Engineer: The target is a LuxR family transcriptional regulator from Alphaproteobacteria, and the binder is a minibinder of 83 residues.
Target sequence: MNQMIETGEAAHGSPGRDTAVSRAETWPRVLIISDVRLYREGLALSLARGGALEVVGATSSADAIESTEALCPDAVLLDGSLPNGLALSRAILRGAPSTRIVGFGIDGDEHGVLACAEAGLSAFVWREGTTAELAAAVGHAMRGELPCSPRIAGMLFNRLGCLAGDRDPARGEPSLLTRREQQIAELIAQGLSNKEVAMQLRIGAATVKNHVHNILEKLKIKRRAAITAYLRG
Starting binder sequence: HRAARFRDRAADVAEELYRFLRRFRFEPDEEELRHLLPEIYLERFPEEGETPEFRRFVERFVNNNFPDLLAALREFEARDRNQ

The predicted pose of the binder on its target:
Amino acid sequence: MNQMIETGEAAHGSPGRDTAVSRAETWPRVLIISDVRLYREGLALSLARGGALEVVGATSSADAIESTEALCPDAVLLDGSLPNGLALSRAILRGAPSTRIVGFGIDGDEHGVLACAEAGLSAFVWREGTTAELAAAVGHAMRGELPCSPRIAGMLFNRLGCLAGDRDPARGEPSLLTRREQQIAELIAQGLSNKEVAMQLRIGAATVKNHVHNILEKLKIKRRAAITAYLRG
Amino acid sequence: HRAARFRDRAADVAEELYRFLRRFRFEPDEEELRHLLPEIYLERFPEEGETPEFRRFVERFVNNNFPDLLAALREFEARDRNQ
């Protein structure tokens, strides 16, 4: 039997408050970012004709962050040919985390797709894609969807598995230092001598000295005093 | 002087437009082409600057030579189709 939770929305007595659905018929507001005048003018013209989204601006990469903040678009169409496009995507998302970024003119190699995903793009359209496909991609991104080939889906799924393995909750990023080395480095940062570290950890002072040597090599620093700066940095 | 320079450049302008249309599969009507072609010229040949007077000249010249520009565009399309 289906859950009675379906009727639970009615029990909250607020019909339509949660229905972003009533706003789903509102066209997404879109900002175009490209350094090529023809792309800005041509895409704005084509997308306006299509009638599925509202182009609220078209600007260069230099003005992208300011324009995004001023216009508050639902989505940004980012020219994939921009040399710093992925870094720009990250910067836009830092200032406007709810904005969807859709890349256009993306080259079709596997590294490009993964790089787009890691930079936070919500969707992309290949170099040969049409403006109709770009408008559709915006619509899907606004719904949290990404239509993609089984090959692309497999790449993204596999990449997610690799990231999950690397993000062991006990490790976060892969650790350069062993658990014991990290303990020792932290005590050194607190100002303890090797002898004091040895007493606190109940190991030999020579053992501590060997660990300090390994810590310095792993962190690529030359002096014990630099451990404090490295850890507090 | 400007008119002669523009005719010498018509193939370049048509080719630039063709590359855009192929890349994005955009099929503009004639009014849209008349809007886009001046922008292509101004970006491709920036040495004259973008004074309002020069923009109006480019727009007038595109309109007066539109059949030739359209023919050049169609010629690029035909060559590609035969490749």
Every structure and every ranking here is a prediction model's opinion of the interface, not something measured in a lab. The first design carries Glu77Gln, in the binder's helix 3. How does it fare?

Analyst: It comes out ahead in the prediction, by a plain margin, so Gln77 joins the working design. The contacts don't explain why. Neither Glu77 nor Gln77 has a steady contact with the target, and the one listed change is a loss elsewhere: the binder's Glu43 no longer hydrogen-bonds to the backbone of the target's Arg37. The mutation removes a negative charge, but how that helps is unclear.

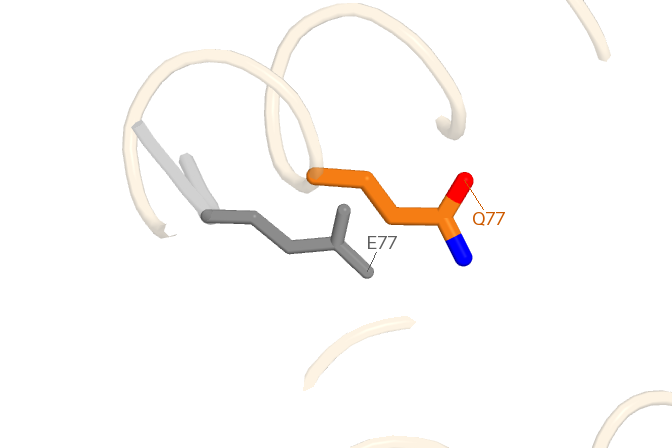
Close-up of Glu77Gln, with the old side chain in gray and the new one in orange; no target residue, which would be blue, is close enough to be drawn. In every panel, a dashed line is a polar contact in that particular model; the text counts only contacts that most of the models share.

Engineer: Next is Leu42Lys, in helix 2 of the binder. What does a charged side chain do there?

Analyst: It ranks about level with the working design, which stays as it is. Leu42 only grazes the target's Arg37, and Lys42 places a second positive charge near that residue. Other contacts shift both ways: binder Glu43 regains its hydrogen bond to the backbone of Arg37, while binder Glu50 loses its salt bridge with the same arginine. Like charges offer no attraction, which may be why lysine brings no net gain.

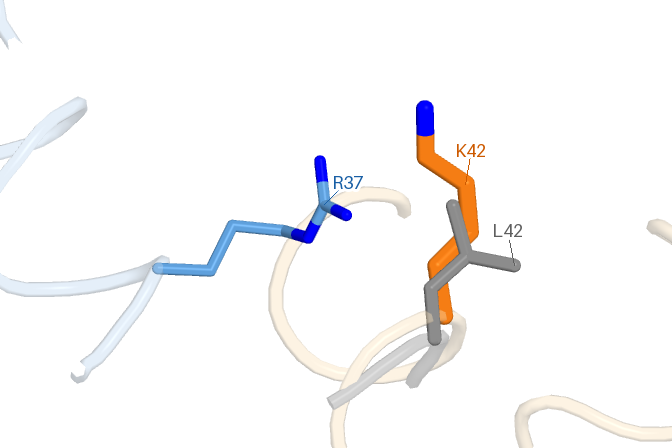
Close-up of Leu42Lys, with the target's Arg37 drawn.

Engineer: Now a pair: Phe24Tyr in helix 1 and Glu39His in helix 2. Does the combination help?

Analyst: No, it is expected to hurt, and by a lot. The working design is unchanged. Phe24 lies against the target's Leu43, Tyr39 and Thr131, while Glu39 forms a salt bridge with Arg37 and touches Glu41. With both mutations, the model finds no placement it trusts, so there are no new contacts to compare. Histidine lacks glutamate's full negative charge, and tyrosine adds a polar hydroxyl to a largely nonpolar contact. Either could matter, and the pair can't say which.

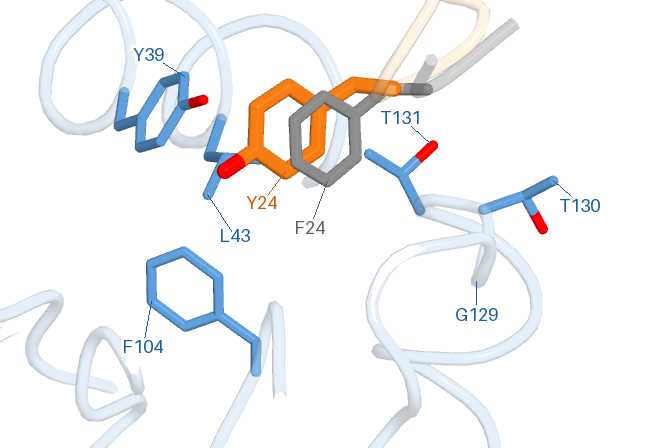
Close-up of Phe24Tyr, with the variant laid onto the earlier design's pose and the target's Tyr39, Leu43, Phe104, Gly129, Thr130 and Thr131 drawn.

Engineer: The next design has His35Tyr in helix 2 and Glu48Gln in a loop. Where does it land?

Analyst: Far higher than the working design, so Tyr35 and Gln48 are both carried forward. His35 hydrogen-bonds to the target's Glu41 and packs against Leu45. Tyr35 keeps both contacts and also packs on Glu41, perhaps because its side chain is larger and still polar at the tip. Position 48 has no steady target contact before or after. The contacts therefore point toward Tyr35, but the mutations came together and the credit can't be divided. Elsewhere, binder Leu42 now packs on Arg37, and Glu43 recovers its hydrogen bond to that residue's backbone.

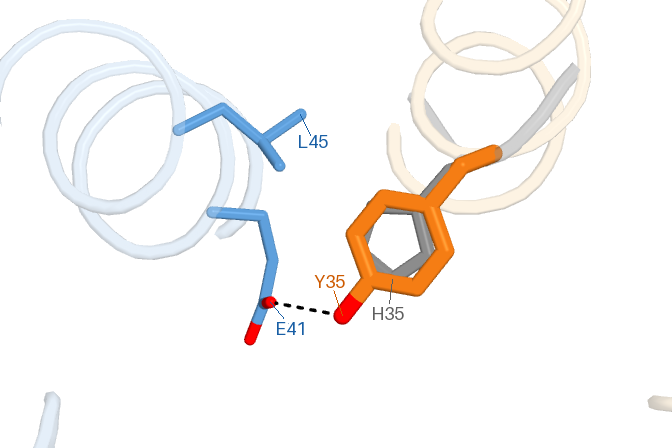
Close-up of His35Tyr, with the target's Glu41 and Leu45 drawn.

Engineer: What about Leu17Pro in helix 1 together with Asp29Trp in a loop?

Analyst: That pair is computed to be strongly unfavorable, and neither mutation is kept. Both original residues sit at the edge of the interface: Leu17 just reaches the target's Leu38, and Asp29 just reaches Arg49. Lost contacts alone therefore seem a poor explanation for so large a drop. Proline tends to disrupt helices, so it may disturb helix 1 itself, though the bulky tryptophan could also be at fault. The model has no reliable pose for the variant.

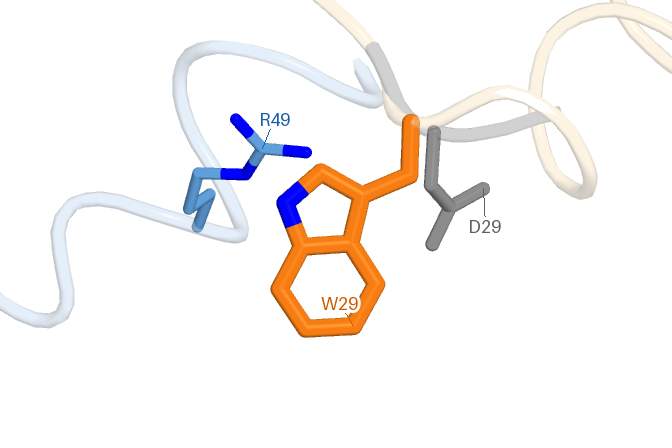
Close-up of Asp29Trp, with the variant laid onto the earlier design's pose and the target's Arg49 drawn.

Engineer: Consider Arg23Glu, a single charge reversal in helix 1. Does the site accept it?

Analyst: The prediction says no: it ranks far lower, and Arg23 stays. That arginine hydrogen-bonds to the target's Tyr39, packs on its ring, and hydrogen-bonds to the backbone of Arg127. Once glutamate replaces it, the complex has no dependable predicted arrangement. One possible reason is that the target's own acidic Glu128 is next to Arg127, so a binder acid here may meet a like charge.

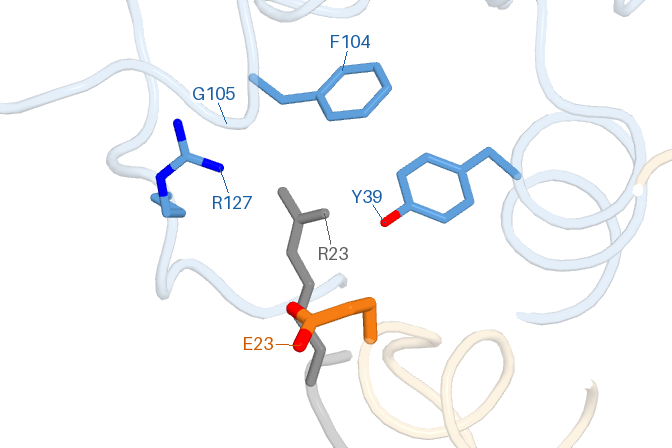
Close-up of Arg23Glu, with the variant laid onto the earlier design's pose and the target's Tyr39, Phe104, Gly105 and Arg127 drawn.

Engineer: The same position changes again, this time as Arg23Val, alongside Glu43Asp in helix 2. What is the verdict?

Analyst: This design ranks higher, by a plain margin, and both mutations enter the working design. Val23 gives up all of Arg23's contacts with Tyr39 and Arg127 and packs on the target's Glu128 instead. Asp43 does what Glu43 did: it packs on Arg37, forms a salt bridge with it, and hydrogen-bonds to its backbone. So the arginine's hydrogen bonds look dispensable in this pairing. An uncharged side chain may simply suit the spot beside Glu128 better than an acid, but the gain belongs to the pair.

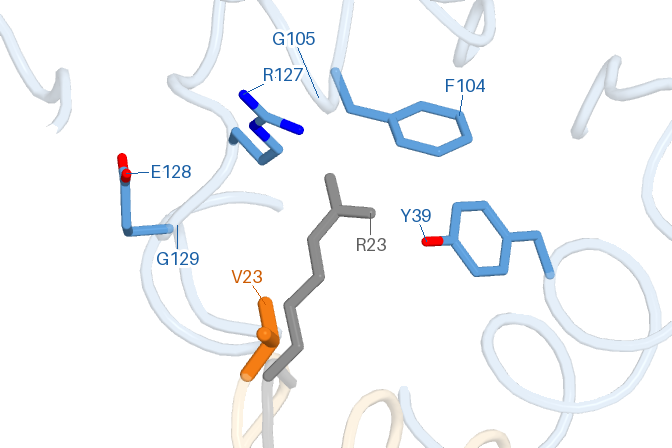
Close-up of Arg23Val, with the target's Tyr39, Phe104, Gly105, Arg127, Glu128 and Gly129 drawn.

Engineer: Now Tyr35Lys and Ile40Val, both in helix 2. Better or worse?

Analyst: Neither, really. The design comes out roughly even, and the working design keeps Tyr35 and Ile40. Lys35 still packs on the target's Leu45 but loses the hydrogen bond and the packing on Glu41. Val40 still covers Leu38, as Ile40 did, probably because it is also nonpolar. Meanwhile, binder Asp43 gains contacts with Val36 and the backbone of Leu38, and binder Leu36 loses its touch on Gly42. These gains and losses may roughly cancel.

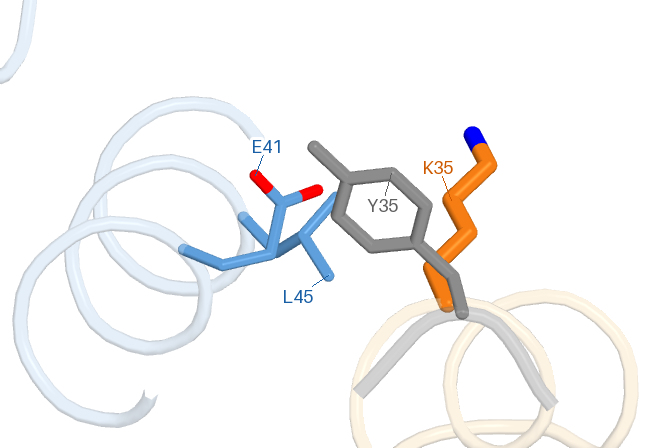
Close-up of Tyr35Lys, with the target's Glu41 and Leu45 drawn.

Engineer: How about Glu32Tyr with Leu36Ser, again in helix 2?

Analyst: It falls far behind in the prediction and is dropped. Glu32 packs on the target's Leu45 and forms a salt bridge with Arg49. Leu36 covers a broad patch made of Leu38, Glu41, Gly42 and Leu45. Tyrosine has no negative charge to offer Arg49, and serine is too small and polar to replace leucine's packing. Either loss could contribute, and the model offers no convincing pose that might separate them.

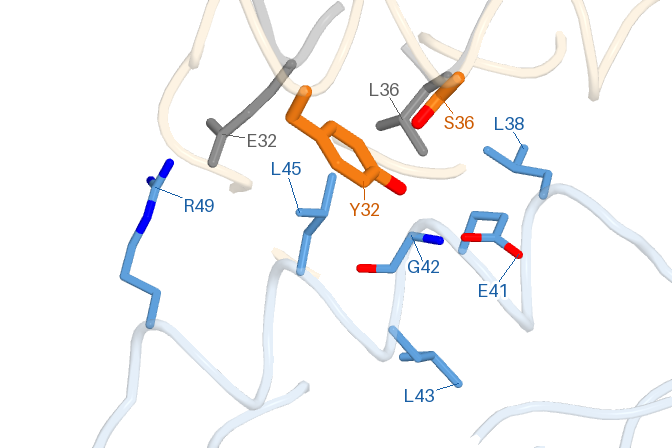
Close-up of Glu32Tyr and Leu36Ser, with the variant laid onto the earlier design's pose and the target's Leu38, Glu41, Gly42, Leu43, Leu45 and Arg49 drawn.

Engineer: Phe24Leu and Leu36Ile keep both positions nonpolar. Is that enough?

Analyst: Apparently not: the pair is expected to hurt badly, and the working design stands. Phe24 packs on the target's Leu43, Thr130 and Thr131, and its backbone also hydrogen-bonds to Thr131. Leu36 fills the patch around Leu38 and Leu45. Since the replacements are nonpolar too, side-chain shape may matter here, including the aromatic ring lost at position 24. The two effects remain tangled, and the predicted pose is not one to rely on.

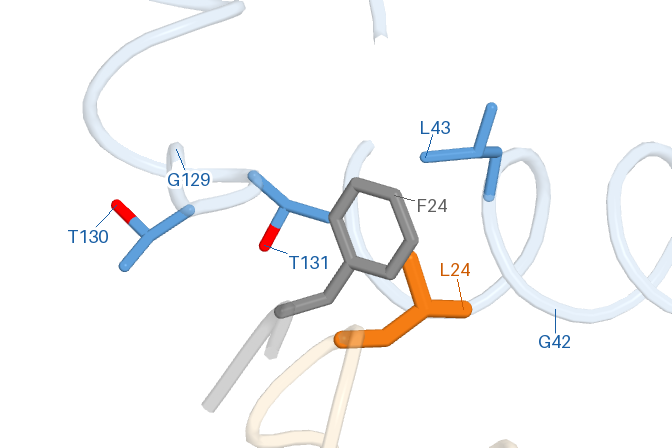
Close-up of Phe24Leu, with the target's Gly42, Leu43, Gly129, Thr130 and Thr131 drawn.

Engineer: Moving to the loop after helix 1, the next design has Arg25Tyr and Phe26Ser. What happens?

Analyst: It ranks far lower, so Arg25 and Phe26 remain. Phe26 packs on the target's Leu45, Ser46 and Arg49, whereas Ser26 makes only marginal contact with Arg49. Tyr25 trades Arg25's contact with Thr130 for new ones with Gly42 and Ser46. Nearby, the binder's Glu27 loses its backbone hydrogen bond to Arg49. Serine's small size probably leaves much of phenylalanine's surface unreplaced, though Tyr25 may share the blame.

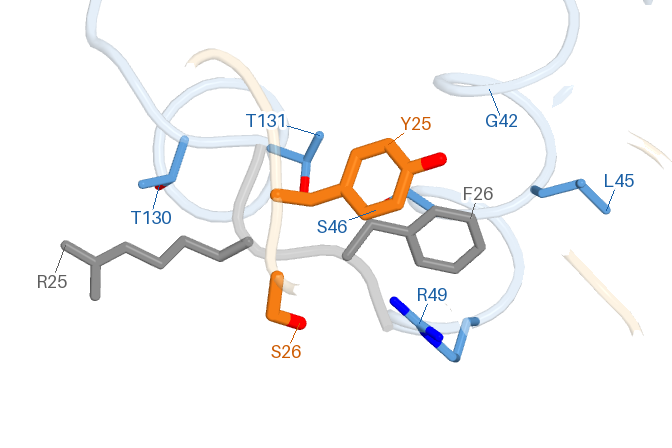
Close-up of Arg25Tyr and Phe26Ser, with the target's Gly42, Leu45, Ser46, Arg49, Thr130 and Thr131 drawn.

Engineer: And Glu27Arg, on its own in that loop?

Analyst: This one is computed to be highly unfavorable, and Glu27 is retained. Its backbone hydrogen-bonds to the target's Arg49. In the variant that bond is gone, and the backbone of Arg27 pairs with the backbone of Gly129 instead. The backbone pairing between binder Phe24 and Thr131 disappears too. Replacing a negative side chain with a positive one near Arg49 is a plausible cause of the shift.

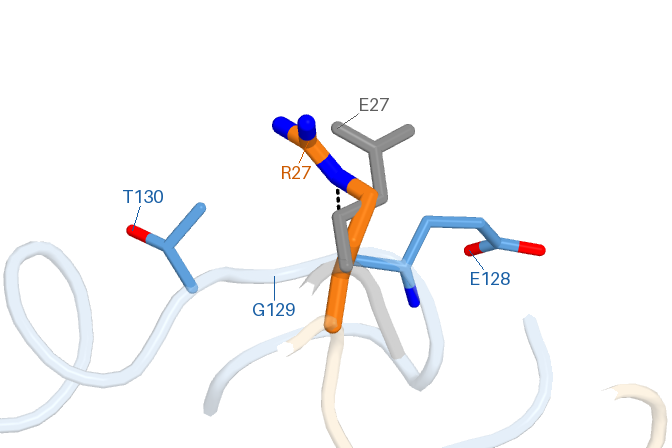
Close-up of Glu27Arg, with the old binder laid onto the new pose and the target's Glu128, Gly129 and Thr130 drawn.

Engineer: One residue along is Pro28Gln. Does the loop tolerate it?

Analyst: Not according to the model, which places it far below the working design. Pro28 stays. Its contact with the target's Arg49 is slight, so the contacts don't account for the size of the drop. Proline is more rigid than glutamine, and the loop may depend on that stiffness, but without a trustworthy pose this is only a guess.

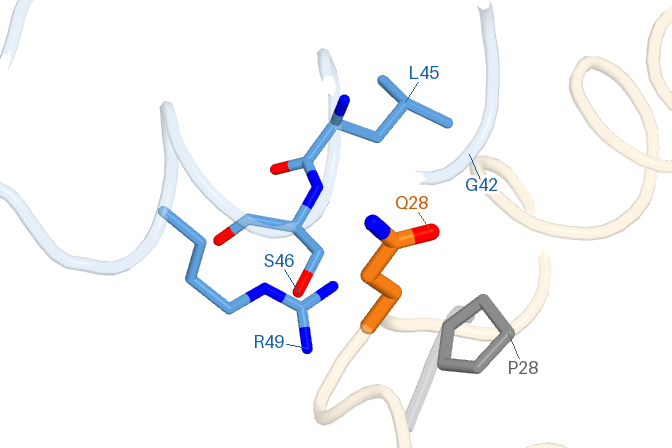
Close-up of Pro28Gln, with the variant laid onto the earlier design's pose and the target's Gly42, Leu45, Ser46 and Arg49 drawn.

Engineer: Phe20Tyr, in helix 1, adds just a hydroxyl. How much does that matter?

Analyst: A great deal, in the prediction: the design ranks far lower and is not adopted. Phe20 packs on the target's Leu38, Tyr39, Gly42 and Leu43. Tyrosine keeps the ring but brings a polar group into a mostly nonpolar setting, which may be the problem. The model no longer settles on a credible complex.

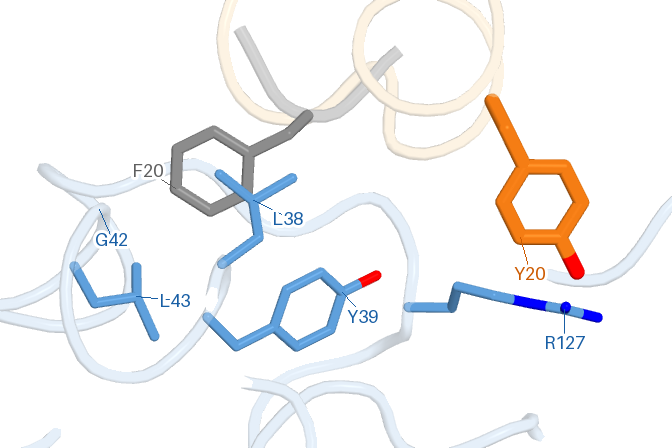
Close-up of Phe20Tyr, with the variant laid onto the earlier design's pose and the target's Leu38, Tyr39, Gly42, Leu43 and Arg127 drawn.

Engineer: Then Leu17Ile in helix 1, paired with Glu27Gln in the loop?

Analyst: The pair comes out far behind, and both original residues stay. Leu17 has only a light contact with the target's Leu38, while the backbone of Glu27 hydrogen-bonds to Arg49. Glutamine is close to glutamate in size but uncharged, so the missing negative charge near Arg49 may count, as it may have with Arg27. Leu17Ile can't be ruled out, and no firm pose helps decide.

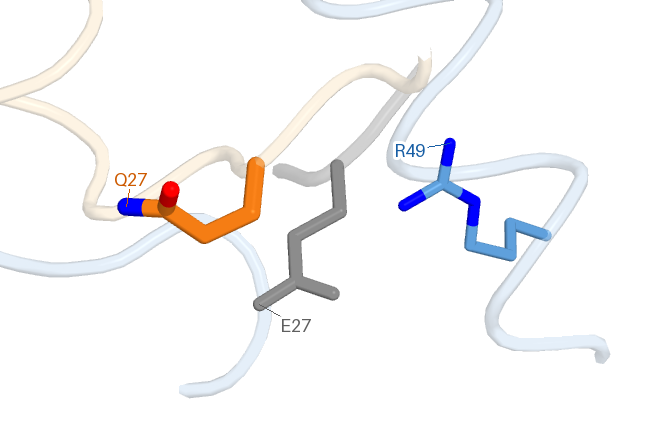
Close-up of Glu27Gln, with the target's Arg49 drawn.

Engineer: What do Leu36Gln in helix 2 and Glu50Asp in a loop do together?

Analyst: They are expected to hurt, again by a large margin, so neither is carried forward. Leu36 packs on the target's Leu38, Glu41, Gly42 and Leu45, and Glu50 forms a salt bridge with Arg37. Glutamine puts a polar group against that largely nonpolar patch. Aspartate keeps the charge on a shorter side chain. The first change looks more disruptive chemically, but nothing here isolates it, and the variant's pose is too uncertain to show what was lost.

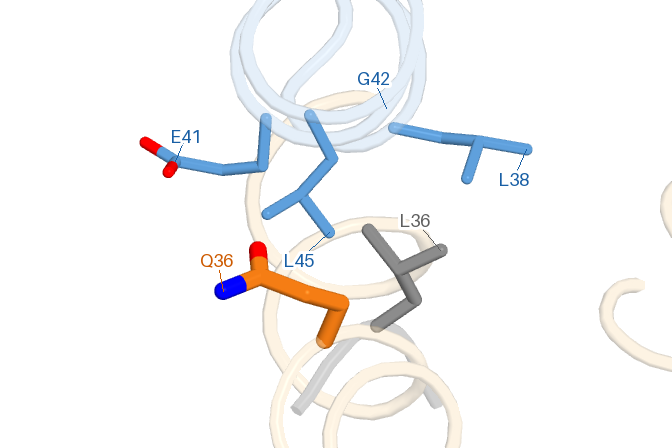
Close-up of Leu36Gln, with the variant laid onto the earlier design's pose and the target's Leu38, Glu41, Gly42 and Leu45 drawn.

Engineer: Back in helix 1, Phe20Ile is nonpolar but has no ring. Is it a fair substitute?

Analyst: It ranks far lower, so Phe20 holds its place. Isoleucine should still favor the nonpolar surroundings of the target's Leu38 and Leu43, yet the model can't place the complex with confidence. Isoleucine is smaller and not aromatic, so it may fill the space beside Leu38, Tyr39, Gly42 and Leu43 less well.

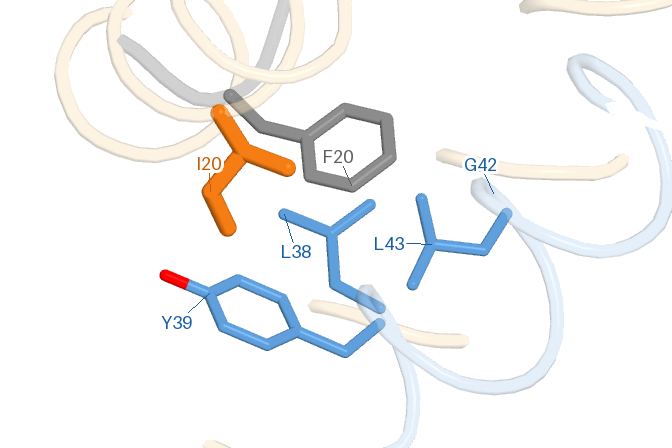
Close-up of Phe20Ile, with the variant laid onto the earlier design's pose and the target's Leu38, Tyr39, Gly42 and Leu43 drawn.

Engineer: And Glu32Val, alone in helix 2?

Analyst: It, too, is computed to be far less favorable, and Glu32 is kept. Valine could in principle still touch the target's Leu45, but it can't form the salt bridge with Arg49. Losing that charge is the likeliest reason, though the variant has no solid pose to confirm it.

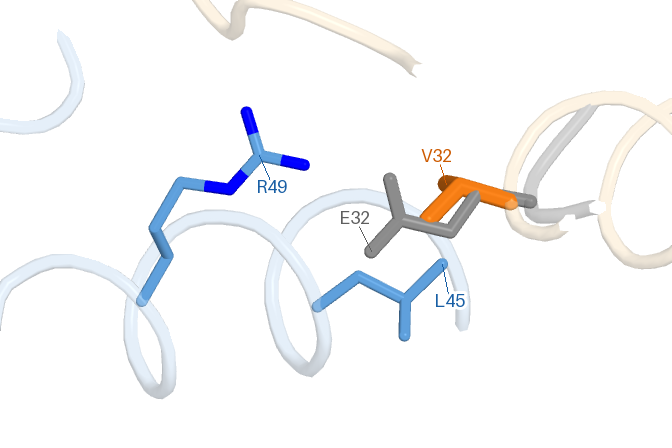
Close-up of Glu32Val, with the variant laid onto the earlier design's pose and the target's Leu45 and Arg49 drawn.

Engineer: Which design finishes on top, and what does it carry?

Analyst: The best is the working design as it stood after Arg23Val and Glu43Asp. Relative to the start it has five mutations: Arg23Val, His35Tyr, Glu43Asp, Glu48Gln and Glu77Gln. It is predicted to be far better than the starting design, with a confident interface.
Final binder sequence: HRAARFRDRAADVAEELYRFLRVFRFEPDEEELRYLLPEIYLDRFPEQGETPEFRRFVERFVNNNFPDLLAALREFQARDRNQ

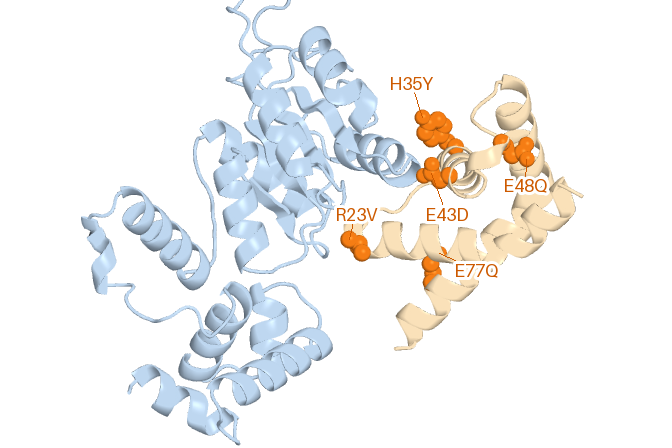
The whole final complex, with the target in pale blue, the binder in pale orange, and the side chains that differ from the start shown as orange spheres.

Engineer: So what does this target want from a binder?

Analyst: The predictions favor a nonpolar core flanked by acids. Phe20 is the clearest core position: tyrosine and isoleucine each fail there alone, so an aromatic ring without a hydroxyl looks best against the target's Leu38, Tyr39, Gly42 and Leu43. Phe24, Phe26 and Leu36 appear to want their original nonpolar side chains as well, but every change to them came in a pair, so that advice is less certain.

Engineer: And the charges?

Analyst: Acids suit the target's arginines. Glu32 faces Arg49, and losing it alone is predicted to be very costly. Glu27 also seems best left acidic: arginine fails alone, and glutamine fails alongside Leu17Ile. Around Arg37, Asp43 and Glu50 both form salt bridges, while a lysine at position 42 brings no gain.

Engineer: Where is there freedom, and what should be avoided?

Analyst: Position 35 seems adaptable. Tyrosine arrived with a large predicted gain, shared with Glu48Gln, yet lysine ranks about the same when paired with Ile40Val. At position 23, valine is favored over arginine, though only as tested with Asp43, and glutamate is best avoided. The predictions also warn against replacing Pro28 with glutamine, and against combining a proline in helix 1 with a tryptophan at position 29. Finally, Glu77Gln is a reminder that a mutation can improve the ranking without touching the target, for reasons the contacts don't reveal.